# Editing an antibody Fv against a putative sterol carrier protein

An exposed stretch of β-sheet poses a mixed chemical problem: aliphatic side chains that favor burial lie beside charged groups that need water or a polar partner. The site considered here, on a putative sterol carrier protein from Thermotogae, combines such strands with a helix and several loops.

Target sequence: MTLKDALEKIGNLNPETLEGIEGCFSFRINDGDPEEFAVVIASGRAEILLNGEKSDCLVETDIETFRDVLEGSISPLSAFMSGRIKISGDLSHAMKLSKLLGGV

Starting Fv: VH: QVQLVQSGAEVKKPGASVKVSCKASGYNFDFYDTSWVRQAPGQGIEWMGWIYPAISRTNYAQKVQGRVTMTTDRSTSTAYMDLRSLRSDDTAVYYCARIPDQKRYPVKGYSPEDVWGQGTTVTVSS VL: DVVMTQSPLSLPVTLGQPASISCRSSQSLVFWEGNNLLNWFQQRPGQSPRRLIYKASKRDSGVPDRFSGSGSGTDFTLKISRVEAEDVGFYYCMQTLQSSYTFGGGTKVEIK

Here is the predicted structure of the unmutated complex.
């Protein structure tokens, strides 16, 4: 799965997967292209901003980890606990982020 | 039908404020920036700022920073531009516009088309 | 802020002849995957603006193919291959690379 494939899947998540999630989740993928982007979730839709603007929650990782999480090779929680993902922001956003990434 | 409909013309005195409304219809208002621009008589177009309703994010032009507030009512799909401490050189036609963001990854259902309001004339005179 | 400089400021043109408008930015407008975030707008007399070109060279839907955009980095051109009477009005370039958008000063196209 390429980063473009991942963005396409996130942007097309169905409303049921997005239930209970609203907010702006920024991603910094150290070796990614794009290196920064944001996922905005509102009104049962996910939209992708390619500029990495300030958000409720920032996720920092690398492309290998991001792919592994989205493909289900490692859980979001396991990636966080092992230090492969850094999460900045309040705790409630971290829980929403885990649901989002697990639903891809 | 996709459209932006603005509130009517306003005449104000220096030092007053004006609030222009812009009602969107025919598209998902939450997921598009709404920009505000203005055009003084016989002059070019000046961008004033944008607001992104989904996250209530704003960005204002430096020239109007501190005097402008942009807001939305998502339940009515309406954007507002409030300009305070009016001066005679604020006399202009004010437009709202949907100018689709080119810094956005293209997803299904995102319209690339720009949409403009009809303009609202604001006259500031003593 | 990115400064956008257009030339010429006024462009009298004979019907059926080509027109060319230049726009220069104070910094590169190149974004992800080499896209230049430069737009061209038309404003006919008494009307709201309308976008003609985005990403420096892509025509919006419904825009006649006599309009074309070119250029990259800091130097951009809008061309009208054969000017028609309906092309009279003002043309503006605008950058959207930075969060604070900026317009060029405009070019008045008129029939001489």
């Amino acid at each position: 799965m390429t980063l473009k494939d991942a963005l396409e899947k996130i942007g097309n998540l169905n409303p049921e997967t997005l239930e209970g999630i609203e907010g702006c989740f920024s991603f910094r993928i150290n070796d990614g292209d794009p290196e920064e982007f944001a996922v905005v979730i509102a009104s049962g839709r996910a939209e992708i901003l390619l500029n990495g603007e300030k958000s409720d929650c920032l996720v920092e990782t690398d492309i290998e980890t991001f792919r592994d999480v989205l493909e289900g090779s490692i859980s979001p929680l396991s990636a966080f606990m092992s230090g492969r993902i850094k999460i900045s922001g309040d705790l409630s956003h971290a829980m929403k982020l885990s649901k989002l990434l697990g639903g891809v | 039908q996709v459209q932006l409909v603005q509130s009517g013309a306003e005449v104000k005195k220096p030092g007053a404020s004006v609030k222009v409304s812009c009602k969107a219809s025919g598209y998902n208002f939450d997921f598009y920036d709404t920009s505000w621009v203005r055009q003084a008589p016989g002059q070019g177009i000046e961008w004033m700022g944008w607001i992104y309703p989904a996250i209530s994010r704003t960005n204002y032009a430096q020239k109007v920073q501190g005097r402008v507030t942009m807001t939305t009512d998502r339940s009515t799909s309406t954007a507002y531009m409030d300009l305070r401490s009016l001066r005679s050189d604020d006399t202009a036609v004010y437009y709202c516009a949907r100018i689709p963001d080119q810094k956005r990854y293209p997803v299904k259902g995102y319209s690339p088309e720009d949409v403009w309001g009809q303009g609202t004339t604001v006259t500031v005179s003593s | 802020d990115v400064v956008m400089t257009q030339s010429p400021l006024s462009l009298p043109v004979t019907l059926g002849q080509p027109a060319s408008i230049s726009c220069r930015s104070s910094q590169s407008l190149v974004f992800w995957e080499g896209n230049n975030l430069l737009n061209w707008f038309q404003q006919r007399p008494g009307q709201s603006p309308r976008r003609l070109i985005y990403k420096a060279s892509k025509r919006d839907s419904g825009v006649p193919d006599r309009f074309s955009g070119s250029g990259s980095g800091t130097d951009f051109t809008l061309k009208i291959s054969r000017v028609e009477a309906e092309d009279v009005g003002f043309y503006y370039c605008m950058q959207t690379l930075q969060s604070s958008y900026t317009f060029g000063g405009g070019t008045k196209v008129e029939i001489k």

All structures and effects on binding are computed rather than measured, and reflect a prediction model's assessment of the interface. Numbering is sequential along each chain. Binder residues carry the label VH or VL, and unlabelled residues belong to the target.

## Round 1: VH Lys103→Phe

VH Lys103→Phe is predicted to be strongly deleterious. This CDR-H3 position keeps its backbone hydrogen bond to Leu50, and the ring adds contact with Asn51. The contacts do not explain the loss, though removing a flexible, positive side chain may matter. The starting design remains the baseline.

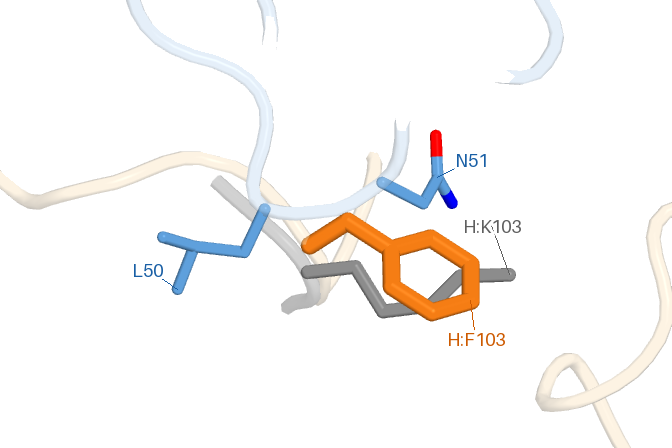
VH Lys103→Phe beside Leu50 and Asn51, with the old side chain gray, the new one orange and target residues blue. Here and below, any dashes link polar atoms that lie close in one sampled model; only those that persist from model to model count as bonds in the text.

## Round 2: VH Ile55→Phe

With VH Ile55→Phe, predicted affinity falls. In CDR-H2, isoleucine rests on Val40, while phenylalanine reaches both Val40 and Cys24. The ring may fit these strands less well despite covering more of them, and the edit is dropped.

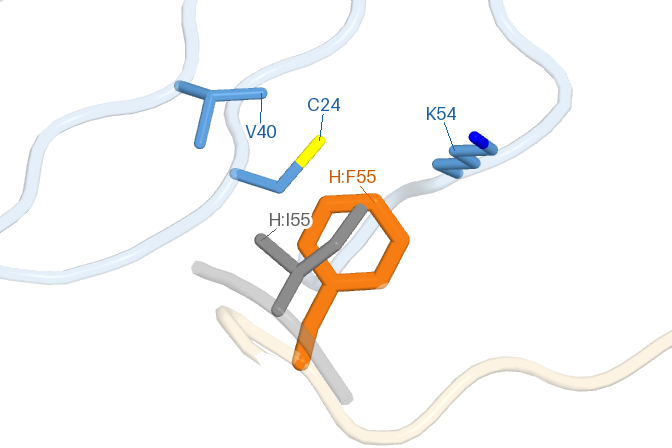
VH Ile55→Phe with Cys24, Val40 and Lys54.

## Round 3: VH Tyr52→Glu

VH Tyr52→Glu gives a much poorer predicted binder and is discarded. The CDR-H2 tyrosine lies against Leu49, whereas the variant cannot be placed reliably on the target. Plausibly, a carboxylate suits neither this nonpolar patch nor the nearby Glu47.

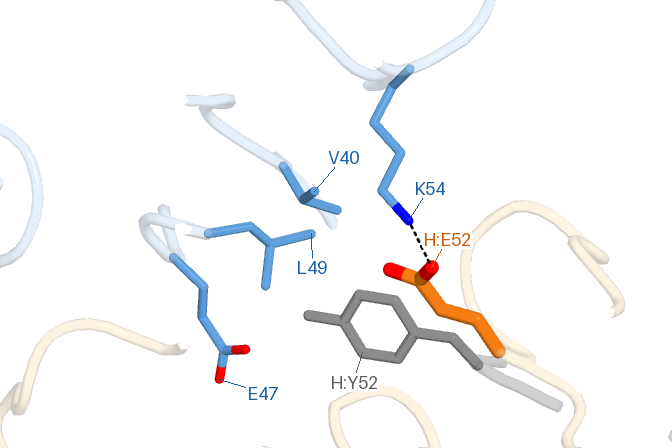
VH Tyr52→Glu with Val40, Glu47, Leu49 and Lys54.

## Round 4: VH Arg104→Lys/Tyr105→Phe

VH Arg104→Lys/Tyr105→Phe is expected to enhance affinity and becomes the baseline. In CDR-H3, lysine preserves arginine's salt bridge to Glu47 and its contact with Leu49. Phenylalanine, like tyrosine, sits among Leu7, Glu8, Ile48 and Leu50 and forms a backbone hydrogen bond with Ile48, but it also meets Lys4. Elsewhere, VH Ile55 gains contact with Glu53. The space between helix and strand may prefer a ring without a hydroxyl, although neither edit can be credited separately.

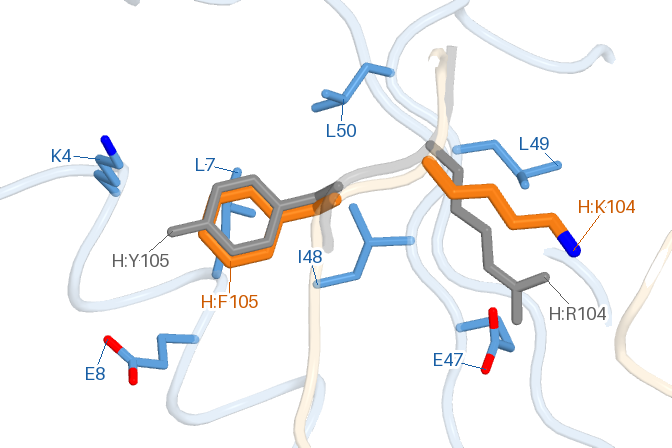
VH Arg104→Lys/Tyr105→Phe with Lys4, Leu7, Glu8 and Glu47 through Leu50.

## Round 5: VH Lys103→Phe/Phe105→Gly

Predicted affinity falls sharply with VH Lys103→Phe/Phe105→Gly, so the baseline stands. The original residues pair with the backbones of Leu50 and Ile48; the variant has no dependable binding geometry. Glycine removes the ring that spans helix and strand and may loosen the loop. Its share is unclear, since the other edit is already unfavorable in round 1.

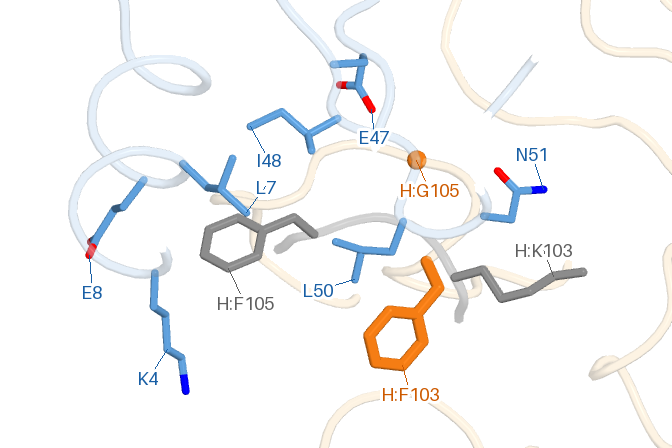
VH Lys103→Phe/Phe105→Gly laid onto the baseline pose, with Lys4, Leu7, Glu8, Ile48, Leu50 and Asn51.

## Round 6: VL Phe31→Arg

VL Phe31→Arg is expected to reduce affinity greatly and is not kept. The CDR-L1 phenylalanine covers Leu50, and with arginine the placement of the Fv becomes uncertain. A charged group is probably a poor cover for this leucine.

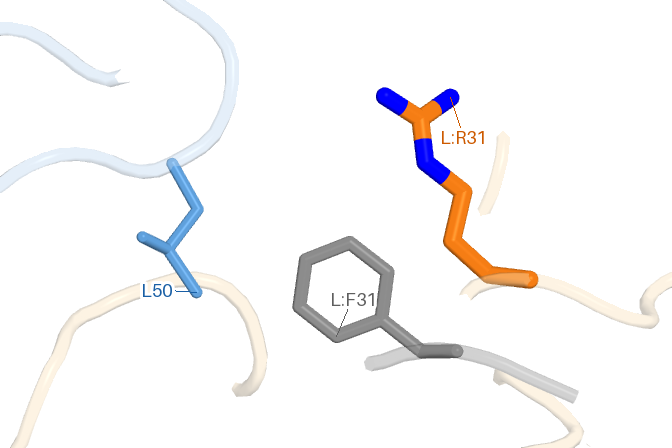
VL Phe31→Arg beside Leu50.

## Round 7: VH Asn28→Trp

VH Asn28→Trp is predicted to be neutral. The CDR-H1 asparagine only grazes Arg45, whereas the indole lies against it, and VH Tyr52 gains a hydrogen bond to Glu47. These additions bring no clear benefit, and the baseline keeps asparagine.

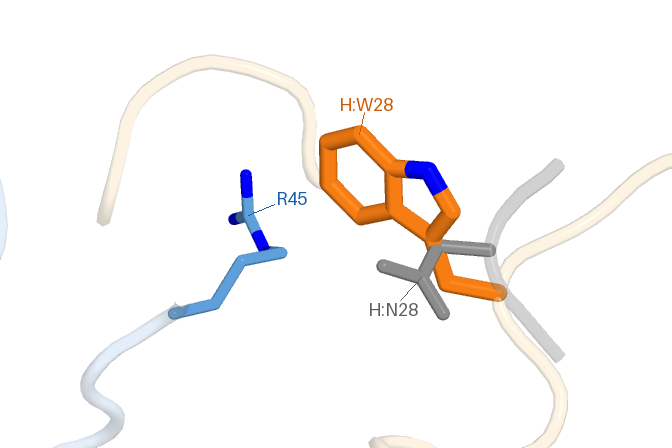
VH Asn28→Trp beside Arg45.

## Round 8: VH Asn28→Phe

Predicted affinity rises with VH Asn28→Phe, which is carried forward. In place of a glancing contact with Arg45, the ring engages both Ser43 and Arg45. VH Phe31 gains Ala46, and VH Tyr52 gains Val40 and a hydrogen bond to Glu47. Meanwhile, VH Asp30 loses its hydrogen bond to Ser43, and VH Ile55 eases off Val40. A compact aromatic may fit this turn better than tryptophan does.

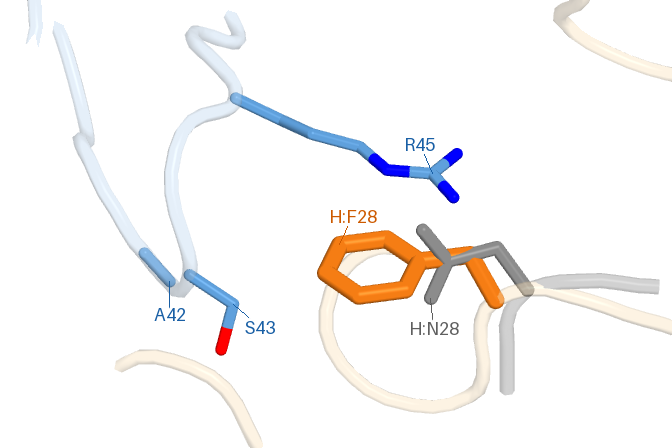
VH Asn28→Phe with Ala42, Ser43 and Arg45.

## Round 9: VH Phe28→Leu/Phe31→Ile

VH Phe28→Leu/Phe31→Ile leaves predicted affinity about the same and is not adopted. Leucine keeps Arg45 but loses Ser43, while isoleucine keeps Arg45 and Glu47 but loses Val40, Ala42 and Ala46. The hydrogen bond from VH Tyr52 to Glu47 also disappears. Gains elsewhere may compensate: VH Asp30 bonds to Ser43 again, VH Ile55 returns to Val40, and VH Lys108 makes a backbone hydrogen bond with Arg45.

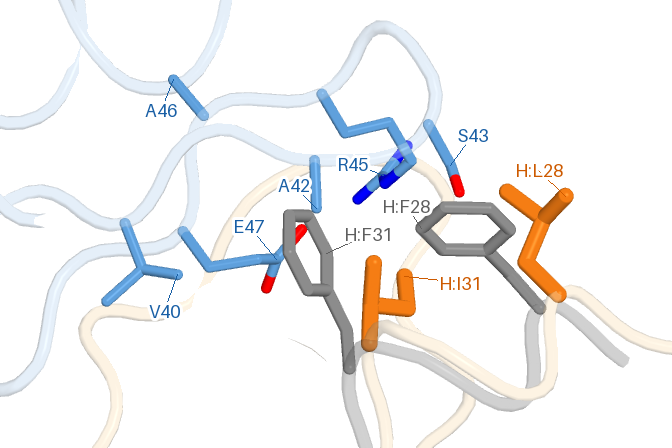
VH Phe28→Leu/Phe31→Ile with Val40, Ala42, Ser43 and Arg45 through Glu47.

## Round 10: VL Trp32→Lys

Little change in affinity is expected from VL Trp32→Lys. The CDR-L1 tryptophan contacts Lys4, Asp33, Pro34 and Leu50 and hydrogen-bonds to Asp33. Lysine instead bonds to the backbones of Glu36 and Leu50, apparently an even exchange of broad packing for polar contacts. Tryptophan stays.

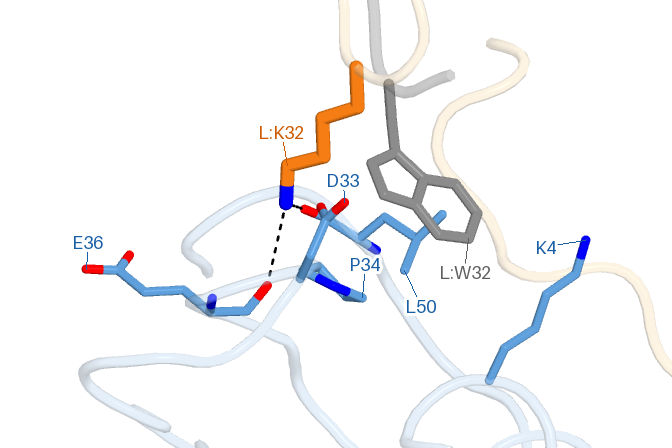
VL Trp32→Lys with Lys4, Asp33, Pro34, Glu36 and Leu50.

## Round 11: VH Lys103→Arg/Lys104→Tyr

VH Lys103→Arg/Lys104→Tyr is a far poorer predicted binder and is set aside. Arginine retains the backbone bond to Leu50. Tyrosine still touches Glu47 and Leu49 but cannot replace lysine's salt bridge to Glu47. That loss is a likely cause, although this round alone does not separate the edits.

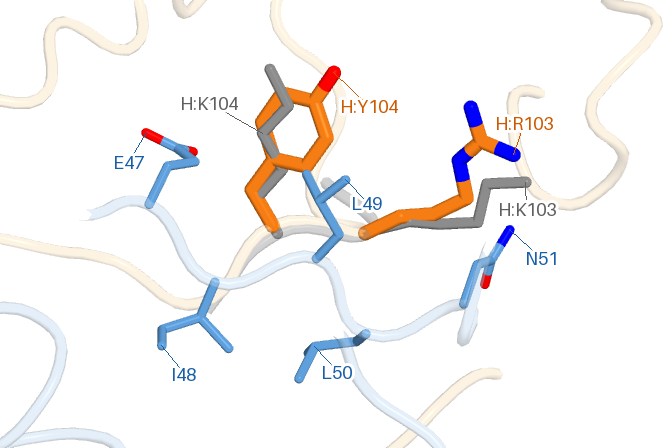
VH Lys103→Arg/Lys104→Tyr with Glu47 through Asn51.

## Round 12: VH Phe31→Glu

VH Phe31→Glu is predicted to be highly deleterious and is rejected. The CDR-H1 ring spans Val40, Ala42, Arg45, Ala46 and Glu47. Glutamate finds no lasting partner, and the Fv docks differently, perhaps because burying an acid among nonpolar groups beside Glu47 is costly.

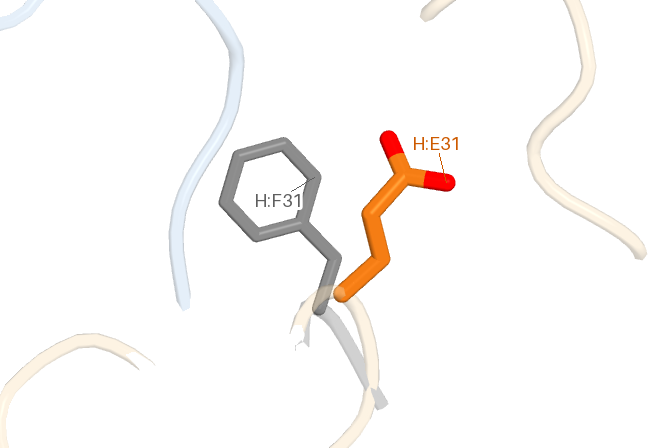
VH Phe31→Glu with the earlier binder laid onto the new pose and no target residue near enough to draw.

## Round 13: VH Tyr52→Asp/Ile55→Phe

With VH Tyr52→Asp/Ile55→Phe, predicted affinity falls steeply, and neither edit is kept. Aspartate gives up tyrosine's contacts with Val40 and Leu49 and sets a like charge beside Glu47, formerly a hydrogen-bond partner. Phenylalanine covers Gly23, Val40 and Ala42, where isoleucine only brushes Cys24 and Val40, and CDR-H1 loses packing against Ser43 and Ala46. Charge repulsion would agree with round 3, but the phenylalanine is itself unfavorable in round 2.

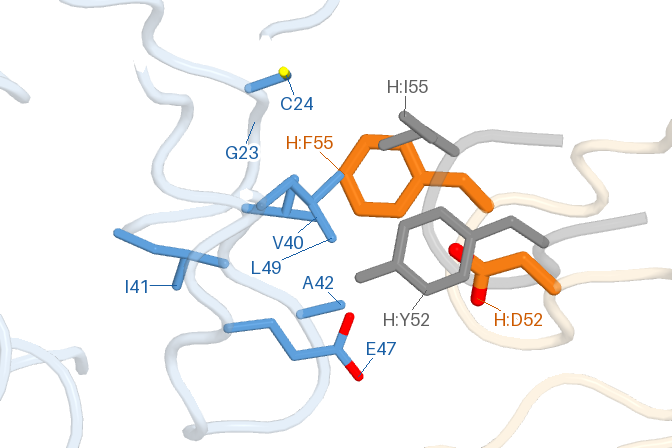
VH Tyr52→Asp/Ile55→Phe with Gly23, Cys24, Val40, Ala42, Glu47 and Leu49.

## Round 14: VH Lys103→Arg

VH Lys103→Arg is predicted to be beneficial and joins the baseline. The backbone bond to Leu50 persists, and arginine adds contact with Asn51 while remaining positive. Because this variant differs from that of round 11 only at VH position 104, the earlier loss can now be traced to VH Lys104→Tyr.

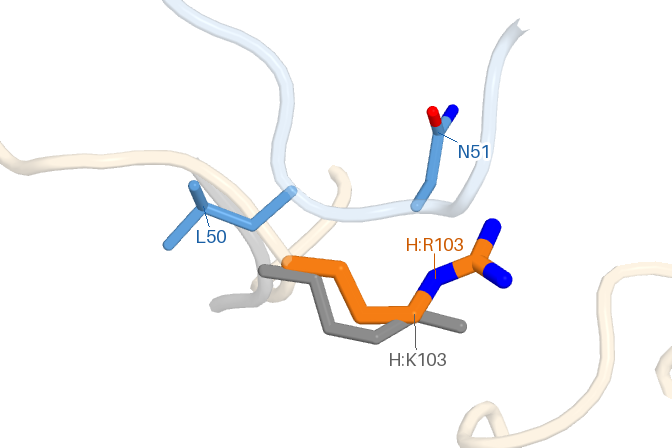
VH Lys103→Arg beside Leu50 and Asn51.

## Round 15: VH Asp30→Tyr/Tyr52→Pro

VH Asp30→Tyr/Tyr52→Pro is expected to reduce affinity markedly and is dropped. The new tyrosine rests on Ala42, which aspartate hardly reaches, but proline sustains none of the old contacts with Val40, Glu47 and Leu49. VH Phe28 and VH Phe31 also lose some packing. Removing the CDR-H2 ring is a plausible cause, though it is not isolated here.

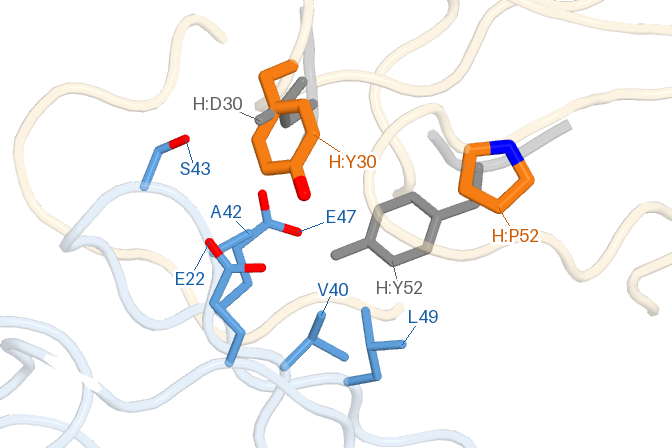
VH Asp30→Tyr/Tyr52→Pro with Val40, Ala42, Ser43, Glu47 and Leu49.

## Round 16: VH Arg103→Val

A much poorer predicted binder results from VH Arg103→Val, so arginine stays. Valine keeps both the backbone bond to Leu50 and the contact with Asn51, leaving no explanation in the contacts. Together with round 1, this suggests that a long, positive side chain matters more than simply touching Asn51.

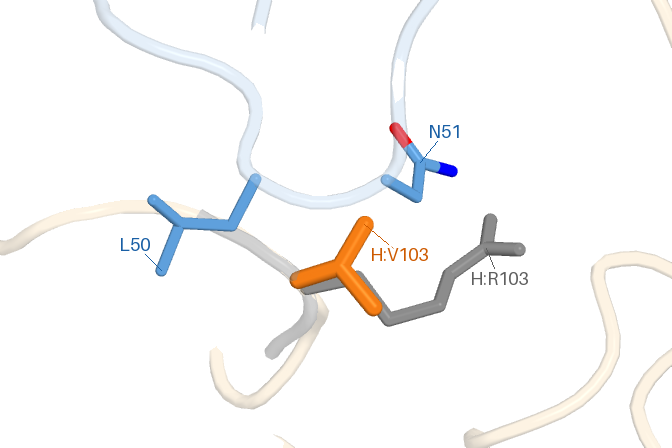
VH Arg103→Val beside Leu50 and Asn51.

## Round 17: VH Ile55→Arg/VL Ser99→Thr

VH Ile55→Arg/VL Ser99→Thr is predicted to be strongly deleterious and is not retained. Arginine keeps isoleucine's contacts with Cys24 and Val40, forms salt bridges with Glu53 and Asp56, and bonds to the Lys54 backbone. In CDR-L3, threonine loses serine's faint contact with Asn51. VH Tyr52 also leaves Val40. That shift, or the cost of desolvating arginine, may outweigh the new bonds, but the cause is unresolved.

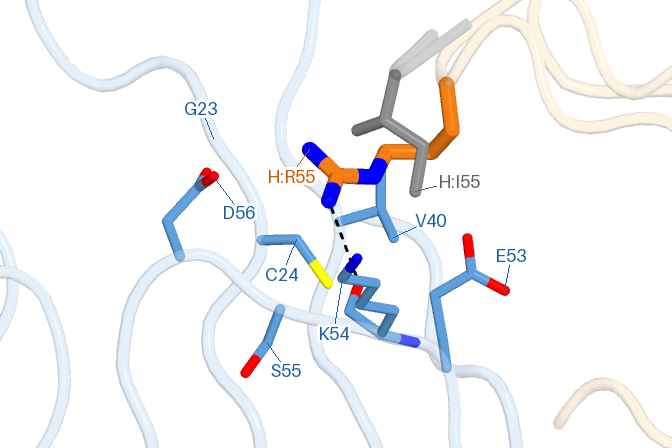
VH Ile55→Arg with Cys24, Val40 and Glu53 through Asp56.

## VH Asn28→Phe/Lys103→Arg/Arg104→Lys/Tyr105→Phe

The best design combines the edits of rounds 4, 8 and 14. It is a far better predicted binder than the starting Fv, and its interface is modelled with confidence.

Final Fv: VH: QVQLVQSGAEVKKPGASVKVSCKASGYFFDFYDTSWVRQAPGQGIEWMGWIYPAISRTNYAQKVQGRVTMTTDRSTSTAYMDLRSLRSDDTAVYYCARIPDQRKFPVKGYSPEDVWGQGTTVTVSS VL: DVVMTQSPLSLPVTLGQPASISCRSSQSLVFWEGNNLLNWFQQRPGQSPRRLIYKASKRDSGVPDRFSGSGSGTDFTLKISRVEAEDVGFYYCMQTLQSSYTFGGGTKVEIK

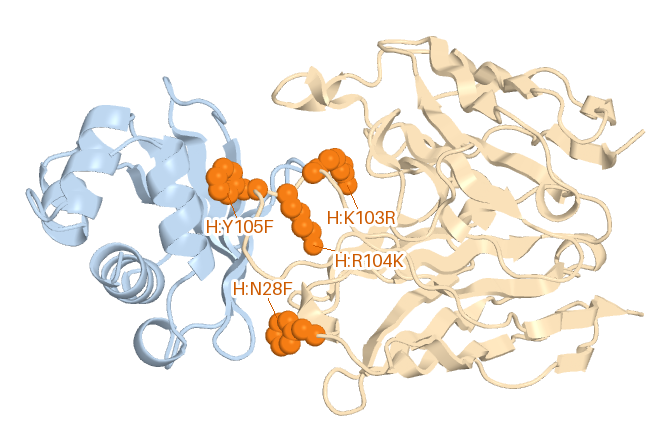
The final complex, with the target pale blue, the binder pale orange and side chains that differ from the start as orange spheres.

The predictions favor a CDR-H3 that pairs with the target backbone at Ile48 and Leu50. It carries a long cation at VH 103, preferably arginine, a positive partner for Glu47 at VH 104, and a ring between helix and strand at VH 105. Lysine and phenylalanine are supported at the latter two positions as a pair.

Around this loop, the predictions favor nonpolar cover: VH Tyr52 over Val40 and Leu49, VH Ile55 beside it, VL Phe31 on Leu50, and VH Phe28 and VH Phe31 around Arg45. Those last two tolerate a joint change to aliphatic residues, and VL Trp32 tolerates lysine. The changes to avoid are acids at VH 31 or 52, arginine at VL 31, phenylalanine at VH 55, and uncharged replacements at VH 103 or 104. Added contacts alone do not reliably raise predicted affinity at this site.